The target is a hemerythrin HHE cation binding domain protein from Rhodocyclales: MKRHPHLVRLSREHHAALRLGRHLLAGGAAAELRAEHVALVTHFAEEERELAPLLETGGHGALAARLRAEHAHLRSLFATAADGVREAAAGQALIDHVRFEERELFPAIETLFEEVLP

The starting binder is a nanobody, numbered sequentially along its chain: QVQLVESGGGMVQPGGSLRLSCAASGFTSIIFVSSWVRRAPGKGPEWVSYIWQGTGRADYADSVKGRFTISRDNAKNTLYLQMNSLKPEDTALYYCARGVAVGPNKLRTIWGQGTQVTVSS

Predicted structure:
């Protein structure tokens, strides 16, 4: 299935996020997390500004709420994982979140795009 | 009730430029995205560009990237498409569209009437 052009860049950023997630699971990736932190929070903010309002108005409020909650949880986990604490929990949560977005969130968004983008 | 009216089309030679405008009037719904779509003779619709209301981020079809620029003037409630380096294959009826909220949990696309662009010698 071809990803909608607006989501292609976000989906490509997920490849780097999955790689970081696996390194965090293995441990010793705190410096890598610190180096990637700005890109990750920029990615989260873009999704919250662009996708969440569309989901909320389009009848997918539960998905928007989950997106925001998982981003908040990840921000909290990253604060301690950036100091090398509980890296595995942060890594697992990051992987699970990317899978949620690719498998559930983005398909719902693509349906909404067909309603608002000819 | 929102009404979209395109203007700025016409005939130009290859390599020329045009600037399309799309003015909105009437009651304003919540807008999520504004778009340009074109229909070439004998073909179905092809999206050209869109711009998101929340971030102002724009994207373009590969066939027009680097040549076309979408922009908006929120104060005038107007969408623009600057088209440079025009080619015969850009010949089409160009429509503006807006993705808007029309009620709780309901979205729709509102369309303009279209403006013709013809690129030929």
């Amino acid at each position: 299935m071809k990803r909608h052009p607006h989501l292609v860049r976000l989906s490509r950023e997920h490849h780097a996020a999955l790689r970081l997630g696996r390194h965090l699971l293995a441990g010793g990736a705190a410096a890598e997390l610190r180096a990637e932190h700005v890109a990750l929070v920029t990615h989260f903010a873009e999704e919250e500004r662009e996708l969440a309002p569309l989901l909320e108005t389009g009848g997918h409020g539960a998905l928007a709420a989950r997106l925001r909650a998982e981003h908040a949880h990840l921000r909290s986990l990253f604060a301690t994982a950036a100091d090398g604490v509980r890296e595995a929990a942060a890594g697992q949560a990051l992987i699970d979140h990317v899978r949620f977005e690719e498998r559930e969130l983005f398909p719902a968004i693509e349906t909404l795009f067909e309603e608002v983008l000819p | 009730q929102v009404q979209l009216v395109e203007s700025g089309g016409g005939m130009v030679q290859p390599g020329g430029s045009l600037r399309l405008s799309c003015a909105a009037s009437g009651f304003t719904s919540i807008i999520f995205v504004s778009s340009w779509v074109r229909r070439a003779p004998g073909k179905g619709p092809e999206w050209v560009s869109y711009i998101w209301q929340g971030t102002g981020r724009a994207d373009y079809a590969d066939s027009v990237k680097g040549r076309f620029t979408i922009s908006r003037d929120n104060a005038k409630n107007t969408l623009y498409l600057q088209m440079n380096s025009l080619k015969p294959e850009d010949t089409a009826l160009y429509y503006c569209a807006r993705g808007v909220a029309v009620g709780p949990n309901k979205l729709r696309t509102i369309w303009g009437q279209g403006t013709q662009v013809t690129v030929s010698s």

The site takes in a target helix bearing Glu46, Arg49, Glu50, Leu54 and Thr57, a loop around His6, and a largely hydrophobic stretch from Leu112 to Pro118. All structures and outcomes here are computed, and none has been tested experimentally. Each mutant is compared with the template, the best design so far.

What does L107K do, given that Leu107 in the binder's CDR3 rests against target Thr57, Gly58, Leu112 and Val116? It is predicted to be severely damaging. No reliable pose emerges, probably because lysine brings a charge into a mostly nonpolar patch.

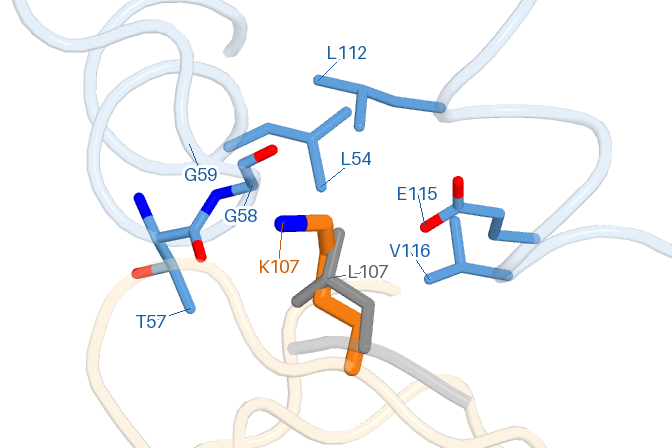
L107K laid onto the template's pose near target Leu54, Thr57, Leu112 and Val116, with the old side chain gray, the new one orange and target residues blue. Each close-up shows one of several predicted models, with close polar atoms joined by dashes; the text follows the consensus of the predictions, so the two can differ.

How does F32N fare, where Phe32 in CDR1 covers target Pro53, Leu54 and Thr57? The calculation disfavors it and cannot place the binder with confidence. A small amide is presumably a poor substitute for a broad ring.

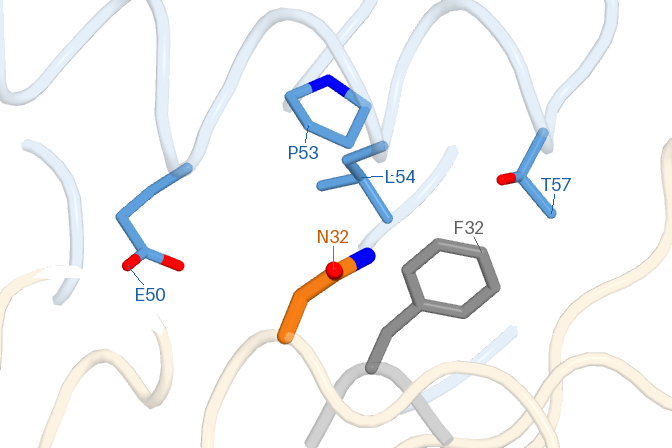
F32N beside target Glu50, Pro53, Leu54 and Thr57.

What about F32P + R98E, replacing that same ring along with a CDR3 arginine that grazes target Val116? The pair is computed to be unfavorable, leaving the pose uncertain. Losing the ring may matter, but so may the charge reversal.

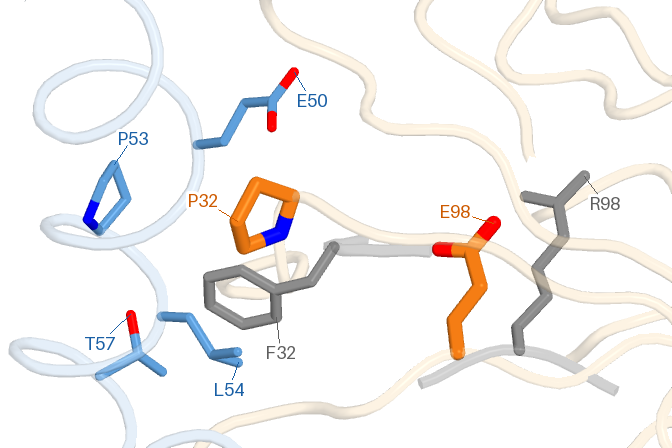
F32P + R98E with target Glu50, Pro53, Leu54 and Thr57.

And F32E, which puts an acid where the ring meets target Pro53, Leu54 and Thr57? This is predicted to impair binding, again without a dependable pose. Together, the mutants at this position suggest that the helix surface prefers a large hydrophobic partner.

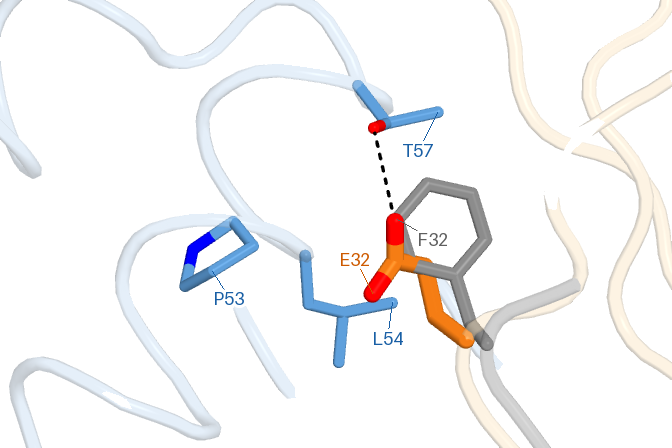
F32E beside target Pro53, Leu54 and Thr57.

What follows from V33I + R57T? Val33 in CDR1 touches target Val116 and Leu117, while Arg57 in CDR2 contacts target His6, forms a salt bridge with Glu46 and lies near Arg9. The mutant is favored by the calculation and becomes the template. The pose shifts: Ile33 meets target His6 and Phe113, and the new threonine only brushes the target. Binder Trp52 turns from those two residues toward target Glu50 and Leu51. Better packing or relief of repulsion from Arg9 could be responsible.

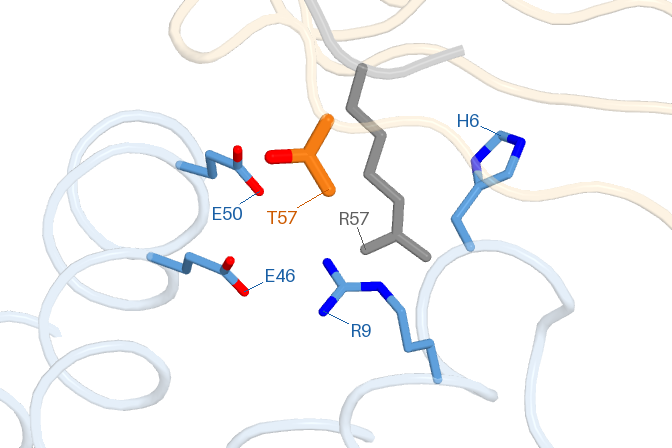
R57T among target His6, Arg9, Glu46 and Glu50.

How about T55Y + K106H, when binder Thr55 lies against target Arg49 and hydrogen-bonds to Glu50, and binder Lys106 shares a backbone hydrogen bond with target Thr57? The combination is predicted to be damaging, and no clear pose results. Tyrosine may be too bulky here, though the histidine could also be at fault.

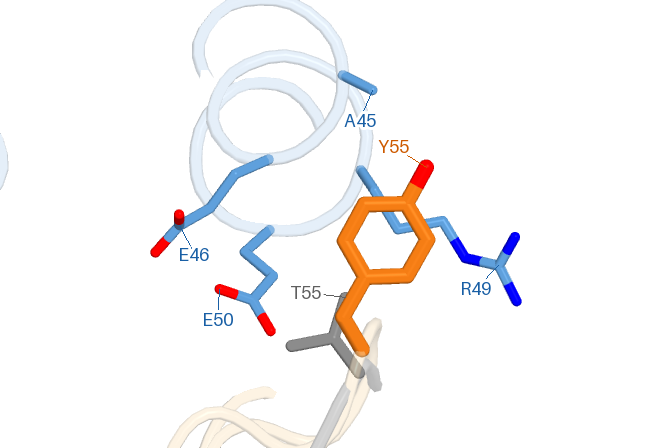
T55Y beside target Ala45, Glu46, Arg49 and Glu50.

What happens with I33E, at the isoleucine now touching target His6 and Phe113? The calculation strongly disfavors it. The binder finds no convincing placement, plausibly because a carboxylate is costly to bury against an aromatic ring.

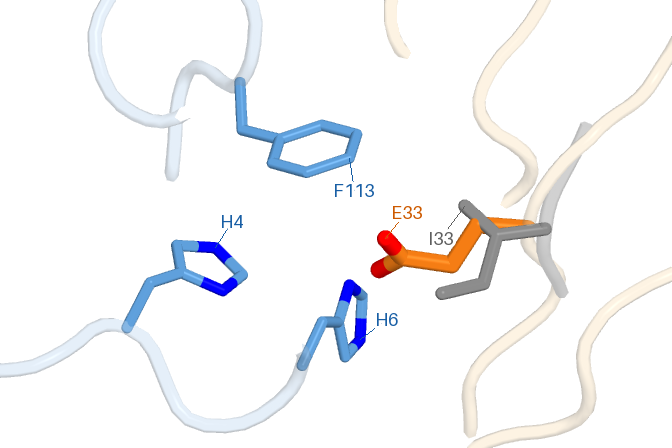
I33E laid onto the template's pose, with target His4, His6 and Phe113.

What of L107V, shortening a leucine that now contacts target Leu54, Thr57, Gly58 and Leu112? It is predicted to improve binding and is carried forward. Valine keeps the contacts with Leu54 and Thr57, while the backbone of binder Gly54 and Thr55 gains hydrogen bonds to target Glu50. Unlike lysine, valine stays nonpolar, and its smaller size may let the binder settle differently.

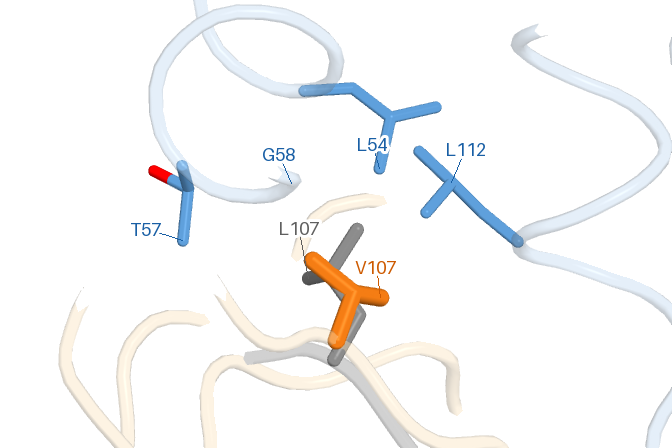
L107V against target Leu54, Thr57, Gly58 and Leu112.

How does T109A play out, trimming a CDR3 threonine that leans on target Glu115? It is computed to be unfavorable. Alanine makes a backbone hydrogen bond with Glu115 and touches target Val116, but binder Ile33 trades target Phe113 for Leu117. The mixed gains and losses offer no clear explanation.

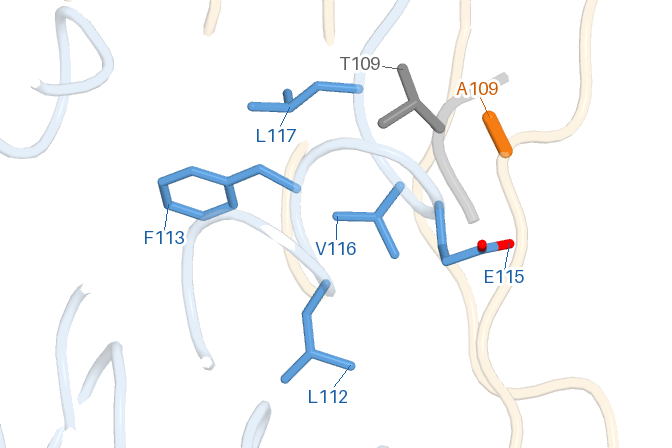
T109A with target Leu112, Phe113, Glu115, Val116 and Leu117.

What does G103A do at a CDR3 glycine that only skims target Thr57? It is predicted to be tolerated, with essentially no change, and the template keeps glycine. Alanine makes no lasting contact, so its methyl group probably lies outside the interface.

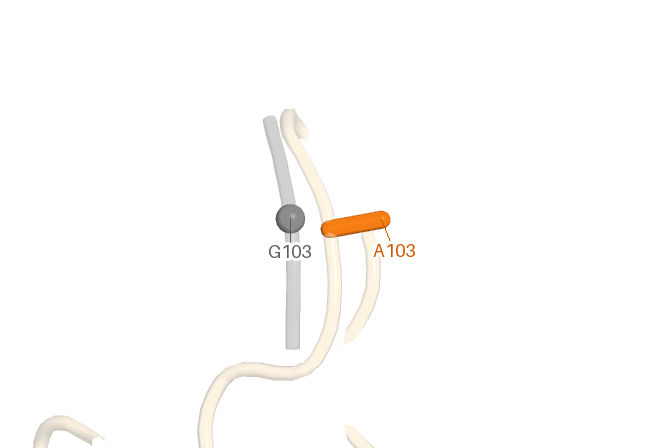
G103A, with no target residue close enough to be drawn.

And the same substitution in CDR2, G54A, where the glycine backbone hydrogen-bonds to target Arg49 and Glu50? This one is predicted to be advantageous and joins the template. Ala54 keeps the bond to Arg49, while Glu50 gains one from binder Thr57 and loses those from the backbone of binder residues 54 and 55. Alanine may help by stiffening the loop.

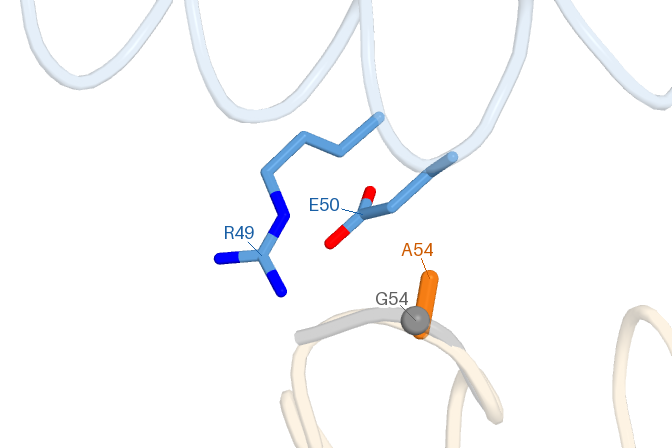
G54A beside target Arg49 and Glu50.

What comes of S35R, lengthening a CDR1 serine that scarcely reaches target His6? The calculation disfavors it. Arginine lies against His6 and hydrogen-bonds to it, but binder Val37 loses target Leu117. The new bond may not repay the cost of accommodating a bulky, charged group.

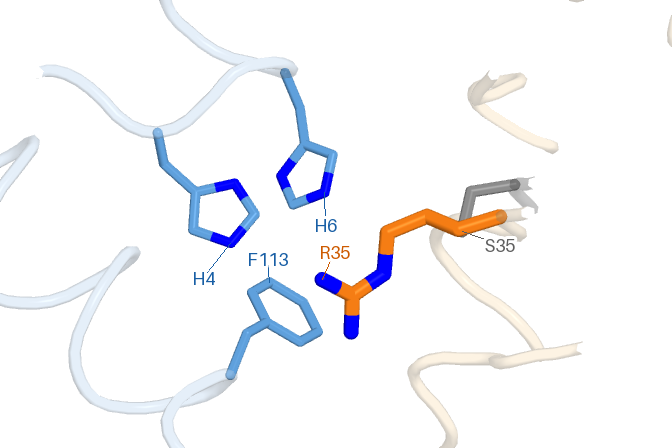
S35R near target His4, His6 and Phe113.

What about Y50R + T57N in CDR2, where Tyr50 covers target Pro5 and His6, and binder Thr57 hydrogen-bonds to target Glu50? The mutant is predicted to impair binding greatly and has no trustworthy pose. Losing the aromatic packing is a plausible cause, though neither mutation is tested alone.

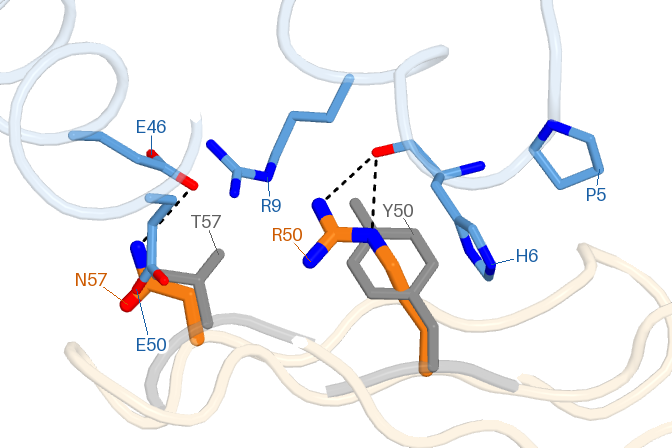
Y50R + T57N with target Pro5, His6, Arg9, Glu46 and Glu50.

What if T57R + V107L restores two starting residues, replacing the threonine bonded to target Glu50 and the valine on target Leu54 and Thr57? The reversal is computed to be unfavorable. Arginine forms a salt bridge with Glu50 but presses against target Arg9, and leucine reaches further, to target Gly58, Leu112 and Val116. Charge repulsion or extra bulk may outweigh these added contacts.

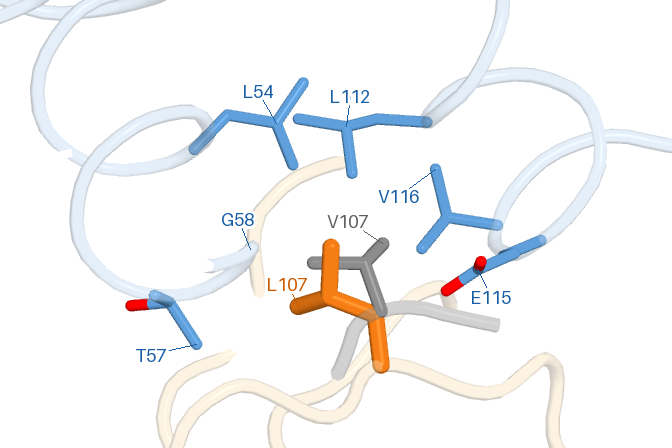
V107L among target Leu54, Thr57, Gly58, Leu112 and Val116.

How does N105G fare, where Asn105 in CDR3 touches target Gly59 and pairs its backbone with that of target Thr57? It is predicted to be damaging. The backbone bond survives but the Gly59 contact disappears, and glycine may also loosen the loop.

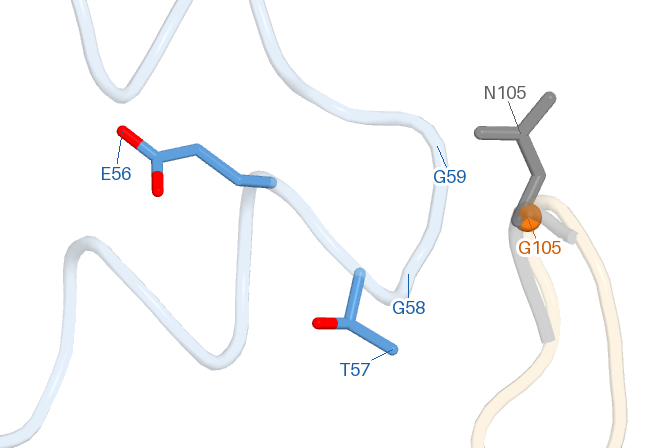
N105G beside target Glu56, Thr57, Gly58 and Gly59.

What does G99L + R108K do, at two CDR3 positions with no consistent target contact? It is computed to be favorable, and both mutations are kept. Leu99 nestles against target Leu54 and Phe113, Lys108 grazes target Glu114, and binder Val107 now reaches target Leu112. Leucine plausibly fills a hydrophobic gap, although its effect cannot be separated from that of lysine.

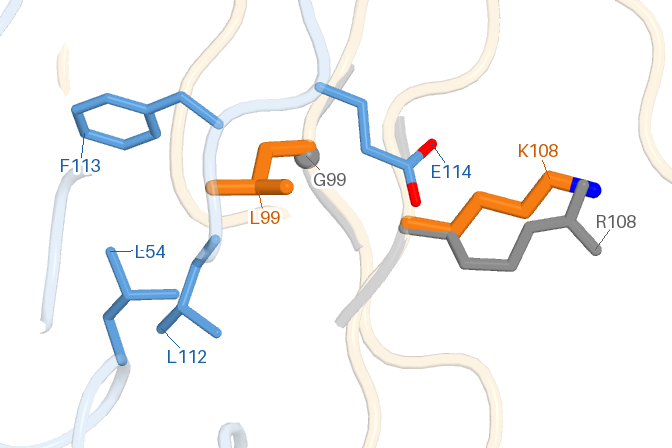
G99L + R108K with target Leu54, Leu112, Phe113 and Glu114.

The best design overall carries V33I + G54A + R57T + G99L + L107V + R108K, has a confidently predicted interface, and is strongly favored over the start by the calculation: QVQLVESGGGMVQPGGSLRLSCAASGFTSIIFISSWVRRAPGKGPEWVSYIWQATGTADYADSVKGRFTISRDNAKNTLYLQMNSLKPEDTALYYCARLVAVGPNKVKTIWGQGTQVTVSS

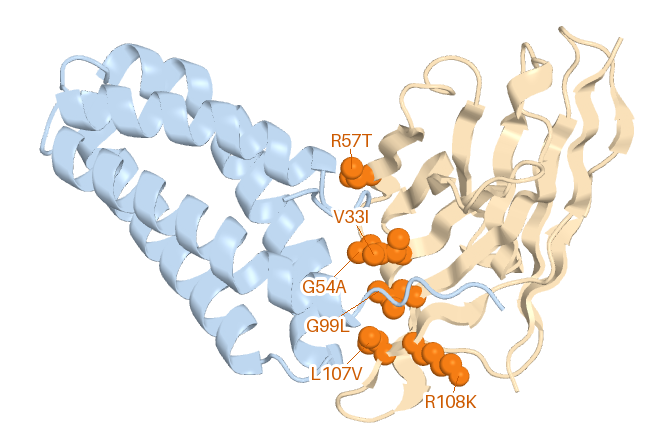
The final complex, with the target pale blue, the binder pale orange and the side chains that differ from the start as orange spheres.

What, then, does this target want? The predictions favor hydrophobic cover for target Leu54, Leu112 and Phe113, supplied in the binder by an aromatic ring at 32, isoleucine at 33, a compact valine at 107 and probably leucine at 99. In CDR2, they favor keeping Tyr50 against target Pro5 and His6, Trp52 against the helix, and small, uncharged residues at 54, 55 and 57 that hydrogen-bond to target Arg49 or Glu50. The backbone of binder Asn105 and Lys106 holds target Thr57, while framework Pro45, Tyr95 and Trp111 receive the target's tail around Leu117.

The calculations argue against charges at binder positions 32, 33 and 107, arginine at 35, glycine at 105 and probably a positive charge beside target Arg9. An added hydrogen bond or salt bridge does not by itself make predicted binding stronger.